# Substitutions in a nanobody against a Pedobacter response regulator

The starting design is a 115-residue nanobody that sits against a mostly helical surface of its target, a response regulator from Pedobacter.

Target sequence: MDLHLENMHQVILIDDDPTHHYLAEALIKHHKVLEDYRSYIDPKAALIDLVDAYYTTGQLPDIILLDLNMPGVSGWEFLEMFENLRALINKDIKVFIVTSSIDPNDKAKSQFYSAVKGFYSKPLSSEILKAVASSSSEK

Starting nanobody: QVQLQESGGGLVQAGGSLRLSCAASGSISSNNLMTWYRQAPGKQREWVATMFSNGFTLYASSVEGRFTLSRDNAKNTVYLQMNSLKPEDTAVYYCNLAFDRRQYWGQGTQVTVSS

Computed backbone of the complex, before any changes:
Amino acid sequence: MDLHLENMHQVILIDDDPTHHYLAEALIKHHKVLEDYRSYIDPKAALIDLVDAYYTTGQLPDIILLDLNMPGVSGWEFLEMFENLRALINKDIKVFIVTSSIDPNDKAKSQFYSAVKGFYSKPLSSEILKAVASSSSEK
Amino acid sequence: QVQLQESGGGLVQAGGSLRLSCAASGSISSNNLMTWYRQAPGKQREWVATMFSNGFTLYASSVEGRFTLSRDNAKNTVYLQMNSLKPEDTAVYYCNLAFDRRQYWGQGTQVTVSS
């Protein structure tokens, strides 16, 4: 069964590193595993767009790929606000952490956020994208 | 049932200040969003600012640094302190409360900033 024929996914990436966005876009286009891709260097801008979409169009993503270590608003601060917003939404939006953190406490901490469905180390890879797409399509 | 009442609007000179209030009555869960929108005549509704239940705030770029949200949980009231007002801030300001997959809107309060 061809993944791109059954259930195309809308994905956003939140990561302050422009190089990671370039990699993610290339991988998504090459493998055709996700339908739409939007990217945010600034997690605050992502939150603004999510809040606005909630109030207006209802056009919310299926998947958020999230870095933890970002200046200004960290990935953890993003998760706190997103959990608050997610409780209001009638859509199962899944978060997958993709980070360069090597702190074992970060994986443990991530498990306290119900929206978080996976924890992966950078760099993003074809294997990670396929795992994310498969996990999001089931259920 | 939940009701929202905005207040604090009025006429002010450019450079002046106003403080808007949005008071909520009824049973409200602690996990909520409080949002201010504004609408000028002939224009689309514009997002202004949002306060999350943990106290984190987001502002539109057009108002950041000039407007400040605060909350009094005991009174179920959110405030929008508007400083350094400009004629382009003239609009009807609406508050919104979202919780338990529902949204509640106030009736709006007029803010007019004269040059």

Residues are numbered sequentially along each chain, not by an antibody scheme. The binder's CDR2 loop covers target Lys44, Leu47, Ile48, Met81 and Asn84, while CDR1 and CDR3 meet around target Tyr55 and Leu88. All structures and binding outcomes here are computational estimates, and none has been measured. Each variant is made from the incumbent, the best design so far, and compared with it.

## CDR2 and the flanking loops

Problem. Describe the change in predicted affinity resulting from changing phenylalanine 52 to glycine.

Solution. Predicted affinity falls sharply. In the starting design, this CDR2 ring rests against target Met81 and Asn84, whereas the variant cannot be placed reliably on the target. Glycine probably leaves a gap and loosens the loop.

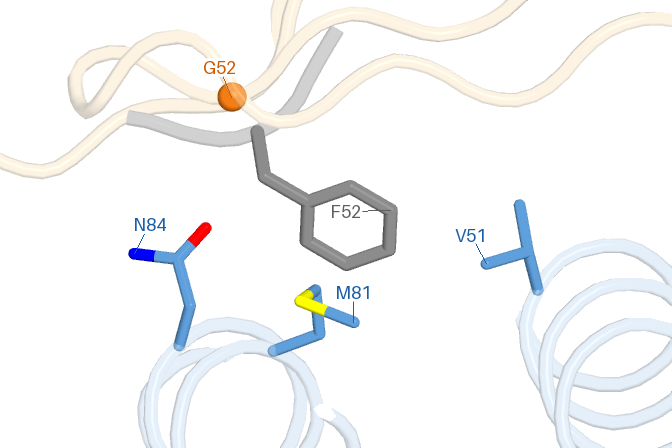
Phenylalanine 52 to glycine, laid onto the earlier pose, with the old side chain gray, the new residue orange and target Val51, Met81 and Asn84 blue. Dashes in these pictures mark polar contacts in a single prediction; the text goes by what most predictions agree on, which may be fewer bonds.

Problem. If the binder carried leucine 58 to glutamate and glutamine 103 to methionine, would its predicted binding get stronger?

Solution. No, it is predicted to weaken greatly, and no dependable binding arrangement emerges. Binder Leu58 originally touches target Lys44, Leu47 and Ile48, and Gln103 in CDR3 touches target Tyr55. A carboxylate may be costly on that largely nonpolar patch despite the lysine, but the two effects cannot be separated.

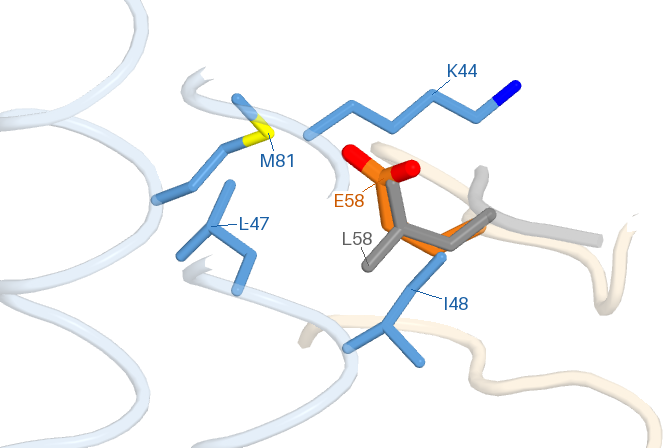
Leucine 58 to glutamate, with target Lys44, Leu47, Ile48 and Met81.

Problem. What does changing threonine 50 to serine and serine 53 to aspartate do to the modelled strength of the complex?

Solution. It weakens the modelled complex severely, leaving its geometry uncertain. In the incumbent's CDR2, Thr50 only grazes target Val51, while Ser53 hydrogen-bonds to target Asn84 through both backbone and side chain. A charged aspartate could upset that pairing, although losing the threonine methyl may contribute.

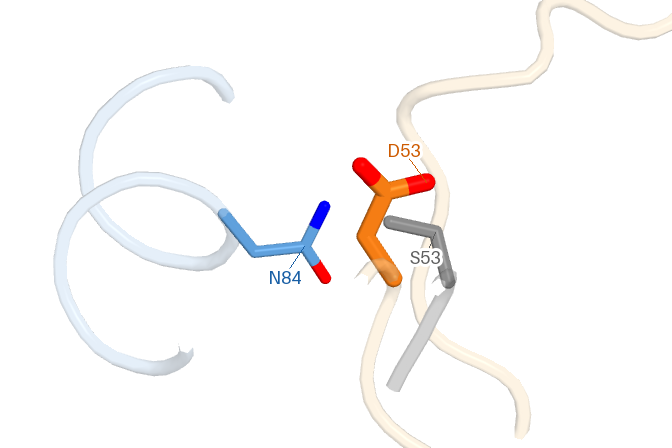
Serine 53 to aspartate, laid onto the earlier pose, with target Asn84.

Problem. Describe the change in predicted affinity from asparagine 31 to glutamine together with leucine 58 to phenylalanine.

Solution. Predicted affinity drops steeply. Asn31 in CDR1 merely skims target Asn84, Ala87 and Leu88, so the more engaged position 58 is the likelier cause. A rigid ring may fit poorly against target Leu47 and Ile48, though there is no trustworthy pose to check.

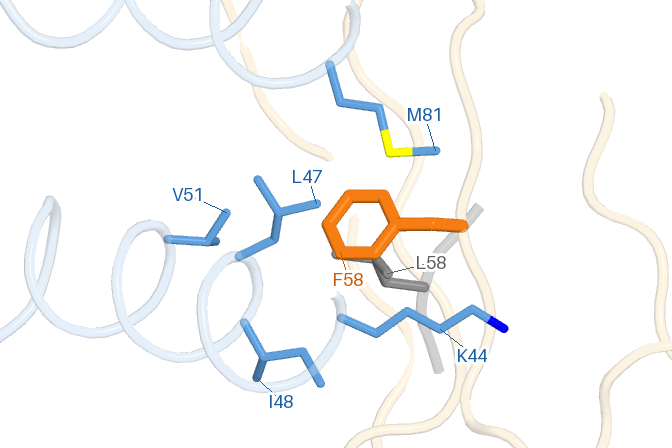
Leucine 58 to phenylalanine, with target Lys44, Leu47, Ile48, Val51 and Met81.

Problem. With asparagine 32 to glutamine and phenylalanine 52 to aspartate, would predicted binding get stronger?

Solution. No, predicted binding is far weaker, and the binder's placement is unresolved. Asn32 in CDR1 has only marginal contact with target Asn84, while aspartate replaces the ring covering target Met81 with a charge. Together with the glycine variant, this suggests that position 52 needs nonpolar bulk.

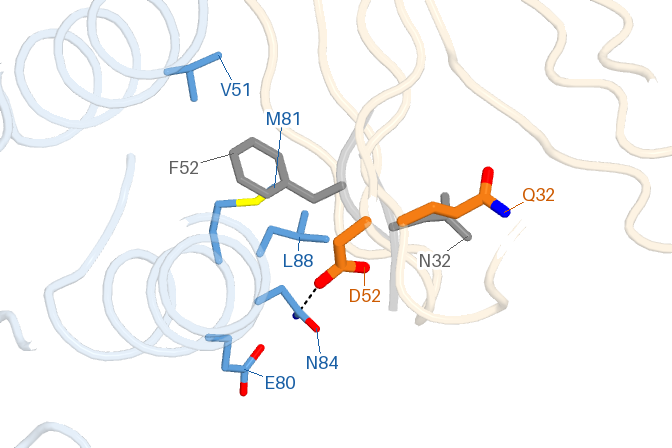
Phenylalanine 52 to aspartate and asparagine 32 to glutamine, with target Val51, Glu80, Met81, Asn84 and Leu88.

## CDR3 and CDR2

Problem. What does glutamine 103 to proline do to the computed strength of the complex?

Solution. It weakens the computed complex. Both residues lie against target Tyr55, so the contacts do not explain the loss. Proline restricts the backbone and has no polar side chain, and either property might matter in CDR3.

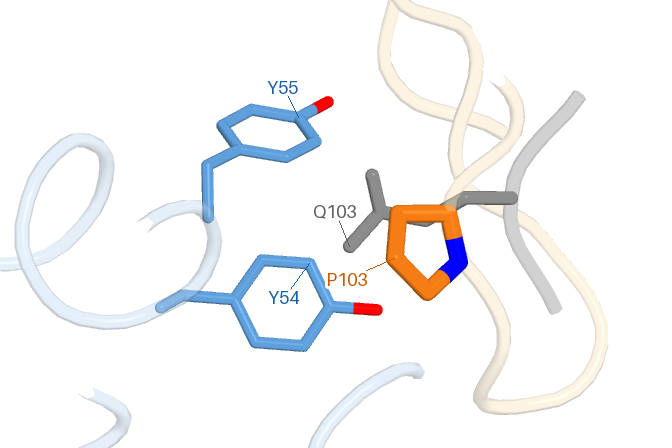
Glutamine 103 to proline, with target Tyr54 and Tyr55.

Problem. Describe how predicted affinity responds to leucine 58 to isoleucine plus asparagine 96 to phenylalanine.

Solution. Predicted affinity rises, and this variant replaces the starting design as the incumbent. Binder Ile58 keeps contact with target Lys44 and Leu47 but not Ile48. In CDR3, Phe96 still leans on target Tyr55 but gives up asparagine's hydrogen bond to it. Better nonpolar fit is plausible, but neither substitution can be credited alone.

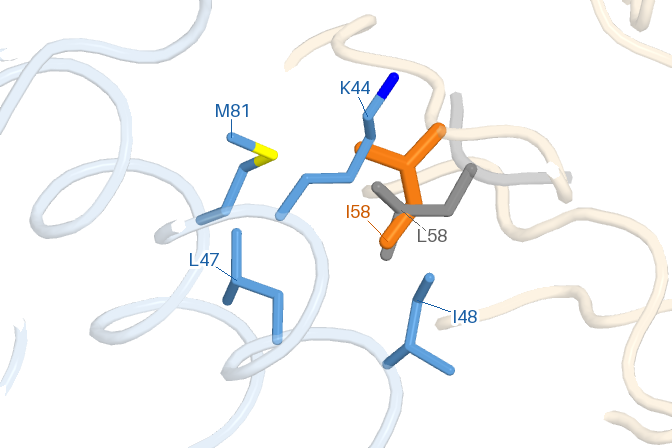
Leucine 58 to isoleucine, with target Lys44, Leu47, Ile48 and Met81.

Problem. If the binder carried alanine 98 to glutamine, would it be expected to bind more strongly?

Solution. No, it is expected to bind more weakly. Ala98 in CDR3 nestles against target Tyr54 and Tyr55, whereas glutamine reaches target Leu88 instead. Binder Leu33 and Trp47 gain contacts, but Phe96 leaves target Tyr55, and binder Asn31 and Tyr37 lose hydrogen bonds. The longer side chain seems to shift the whole interface.

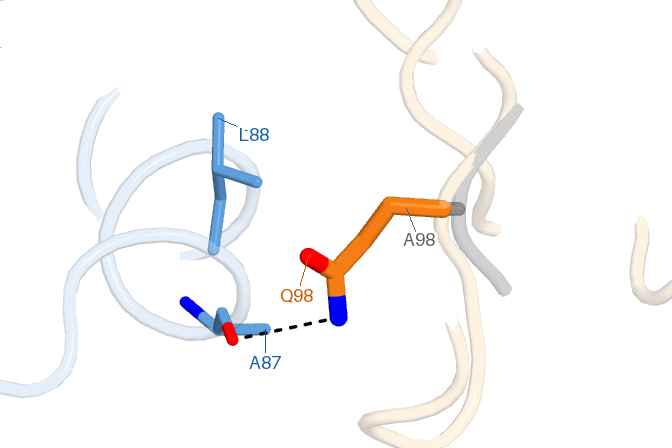
Alanine 98 to glutamine, with the old binder laid onto the new pose beside target Ala87 and Leu88.

Problem. What do serine 53 to tyrosine and isoleucine 58 to phenylalanine do to the predicted strength of the complex?

Solution. They greatly reduce its predicted strength, and no convincing pose remains. Large rings replace both the serine bonded to target Asn84 and the isoleucine against target Lys44 and Leu47. Crowding at either site could be responsible.

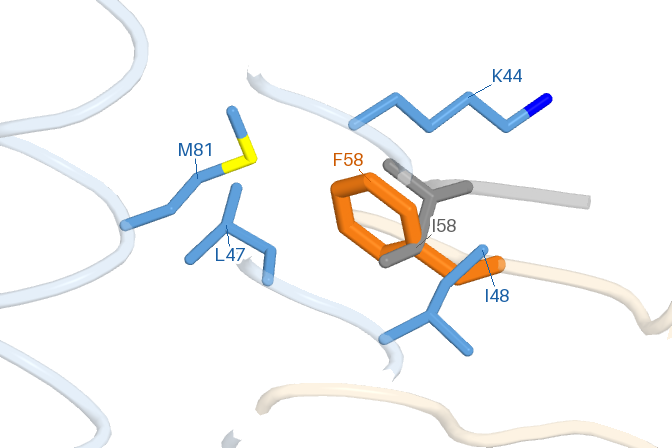
Isoleucine 58 to phenylalanine, with target Lys44, Leu47, Ile48 and Met81.

Problem. Describe the effect of asparagine 54 to glycine on predicted affinity.

Solution. Predicted affinity holds about steady, and the incumbent stays. Asn54 in CDR2 only brushes target Glu80 and Met81, and glycine makes no lasting contact, so there appears to be little to lose.

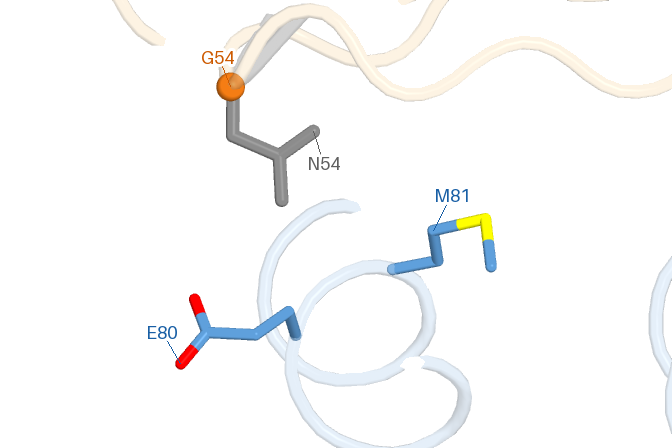
Asparagine 54 to glycine, with target Glu80 and Met81.

## Around target Asn84 and Leu88

Problem. If the binder carried asparagine 31 to valine, would its modelled binding get stronger?

Solution. Yes, modelled binding strengthens, and the variant becomes the incumbent. Asn31 hydrogen-bonds to target Asn84 in the previous incumbent, while valine has no persistent target contact. However, binder Asn32 now bonds to the backbone of target Asn84 and touches Leu88, and binder Leu33 reaches target Tyr54. The benefit is probably indirect, arising from how CDR1 settles.

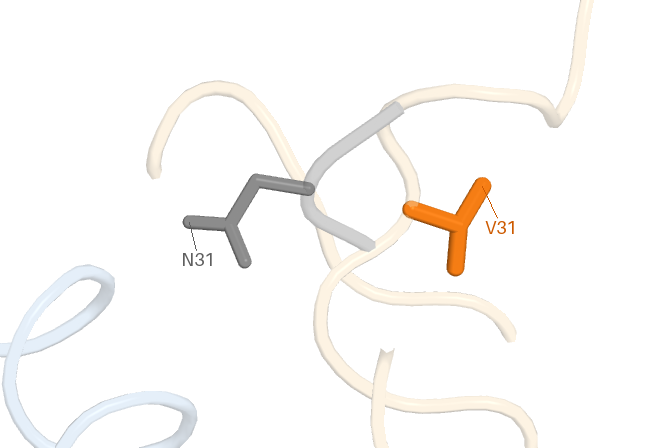
Asparagine 31 to valine, with the old binder laid onto the new pose and no target residue near enough to draw.

Problem. What do serine 53 to leucine and arginine 101 to glutamate do to the computed strength of the complex?

Solution. They lower its computed strength. Binder Leu53 loses serine's hydrogen bonds to target Asn84 and scarcely reaches it. In CDR3, Glu101 stays against target Leu88 but lacks arginine's hydrogen bond to target Asn90. Either polar loss could account for the decline.

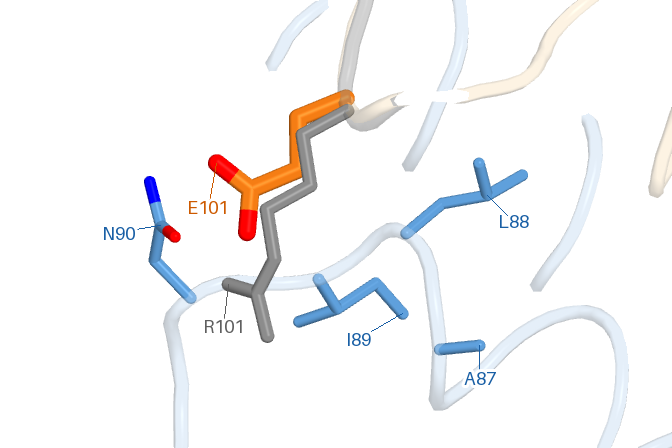
Arginine 101 to glutamate, with target Ala87, Leu88, Ile89 and Asn90.

Problem. Describe the change in predicted affinity from asparagine 32 to glycine.

Solution. Predicted affinity falls. Glycine gives up the bond to the backbone of target Asn84 and the contact with Leu88. Binder Leu33 also leaves target Tyr54 and Tyr55, and binder Tyr37 loses its bond to target Asp52. New contacts from binder Trp47 and Phe56 apparently do not compensate, suggesting that a side chain here helps seat CDR1.

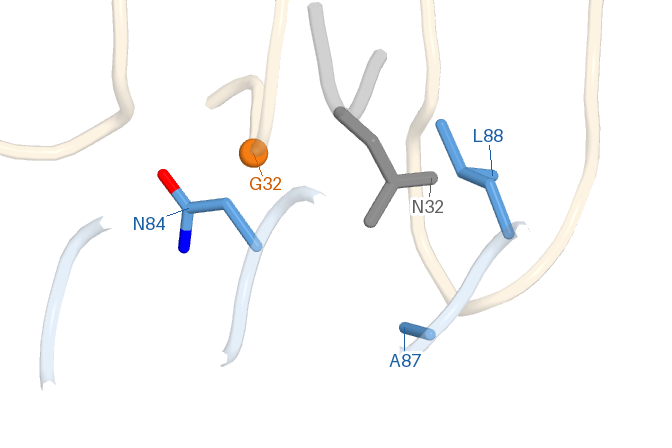
Asparagine 32 to glycine, with target Asn84, Ala87 and Leu88.

## Target Tyr55 and the CDR1 edge

Problem. If the binder carried phenylalanine 96 to asparagine, would its predicted binding get stronger?

Solution. Yes, it is predicted to strengthen, and this reversion becomes the incumbent. Asn96 regains its hydrogen bond to target Tyr55, which may suit that hydroxyl-bearing ring better than packing alone. Binder Phe56 gains target Val73, and binder Gln103 bonds to the side chain of target Tyr54 instead of its backbone. Meanwhile, binder Asn32 loses its hydrogen bond and Ala98 leaves target Tyr55. The result suggests that Ile58 drove the earlier paired gain, although position 31 has since changed.

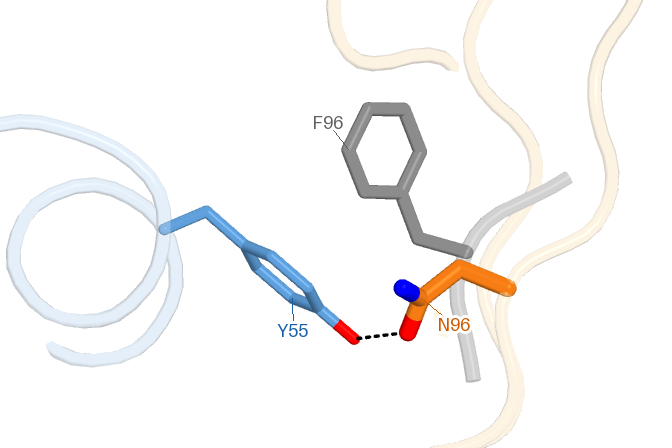
Phenylalanine 96 to asparagine, with target Tyr55.

Problem. What does asparagine 32 to glutamine, by itself, do to the modelled strength of the complex?

Solution. Nothing notable happens to modelled strength, so the incumbent keeps Asn32. Glutamine preserves contact with target Asn84 and Leu88 and adds Ala87, while binder Arg101 gains a bond to the backbone of target Ile89. Extra contacts need not raise predicted affinity. This tolerance also points toward Asp52 as the trouble in the earlier pair.

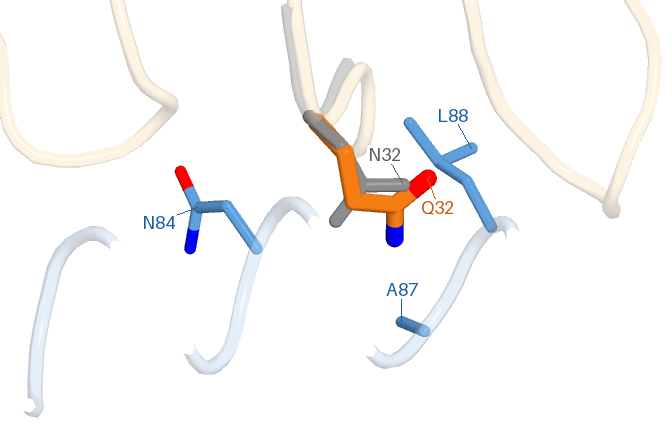
Asparagine 32 to glutamine, with target Asn84, Ala87 and Leu88.

Problem. Describe what threonine 35 to isoleucine does to predicted affinity.

Solution. Predicted affinity declines. Isoleucine at this CDR1 position still touches target Tyr55 but cannot supply threonine's hydrogen bond. Binder Thr50 also loses target Val51, and binder Gln103 loses its bond to target Tyr54. As at position 96, a polar partner seems to suit target Tyr55.

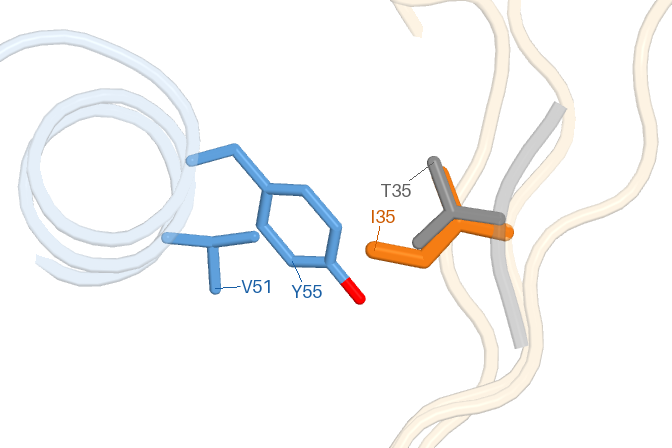
Threonine 35 to isoleucine, with target Val51 and Tyr55.

## The whole interface

The best design carries asparagine 31 to valine and leucine 58 to isoleucine. It is predicted to bind far better than the starting design, and its interface is modelled with confidence.

Final nanobody: QVQLQESGGGLVQAGGSLRLSCAASGSISSVNLMTWYRQAPGKQREWVATMFSNGFTIYASSVEGRFTLSRDNAKNTVYLQMNSLKPEDTAVYYCNLAFDRRQYWGQGTQVTVSS

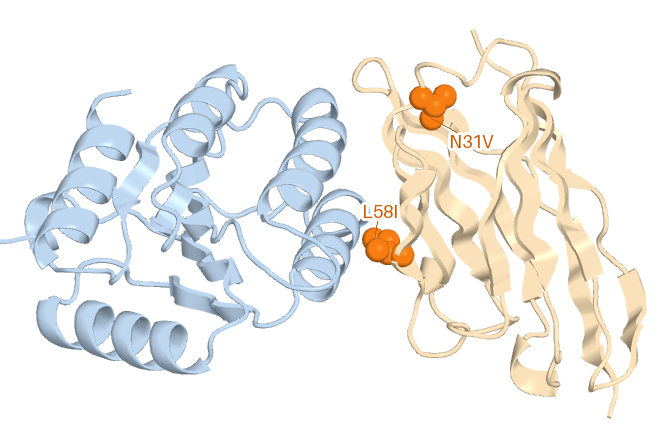
The final complex, with the target pale blue, the binder pale orange and side chains that differ from the start as orange spheres.

The predictions favor a binder that covers the target's nonpolar patch at Ile48, Val51 and Met81 with an aromatic Phe52 and an aliphatic Ile58. They also favor compact hydrogen-bonding side chains, Thr35 and Asn96, around target Tyr55. Ser53 facing target Asn84 and Arg101 facing target Asn90 look worth keeping, although that evidence comes from paired substitutions. In CDR1, valine is preferred to asparagine at 31, and either asparagine or glutamine serves at 32.

The predictions disfavor removing the ring at 52, glycine at 32, glutamine in place of the small Ala98, proline at 103, and nonpolar replacements at 35 or 96. Charged or aromatic residues at 53 and 58 are also suspect, though none is tested alone.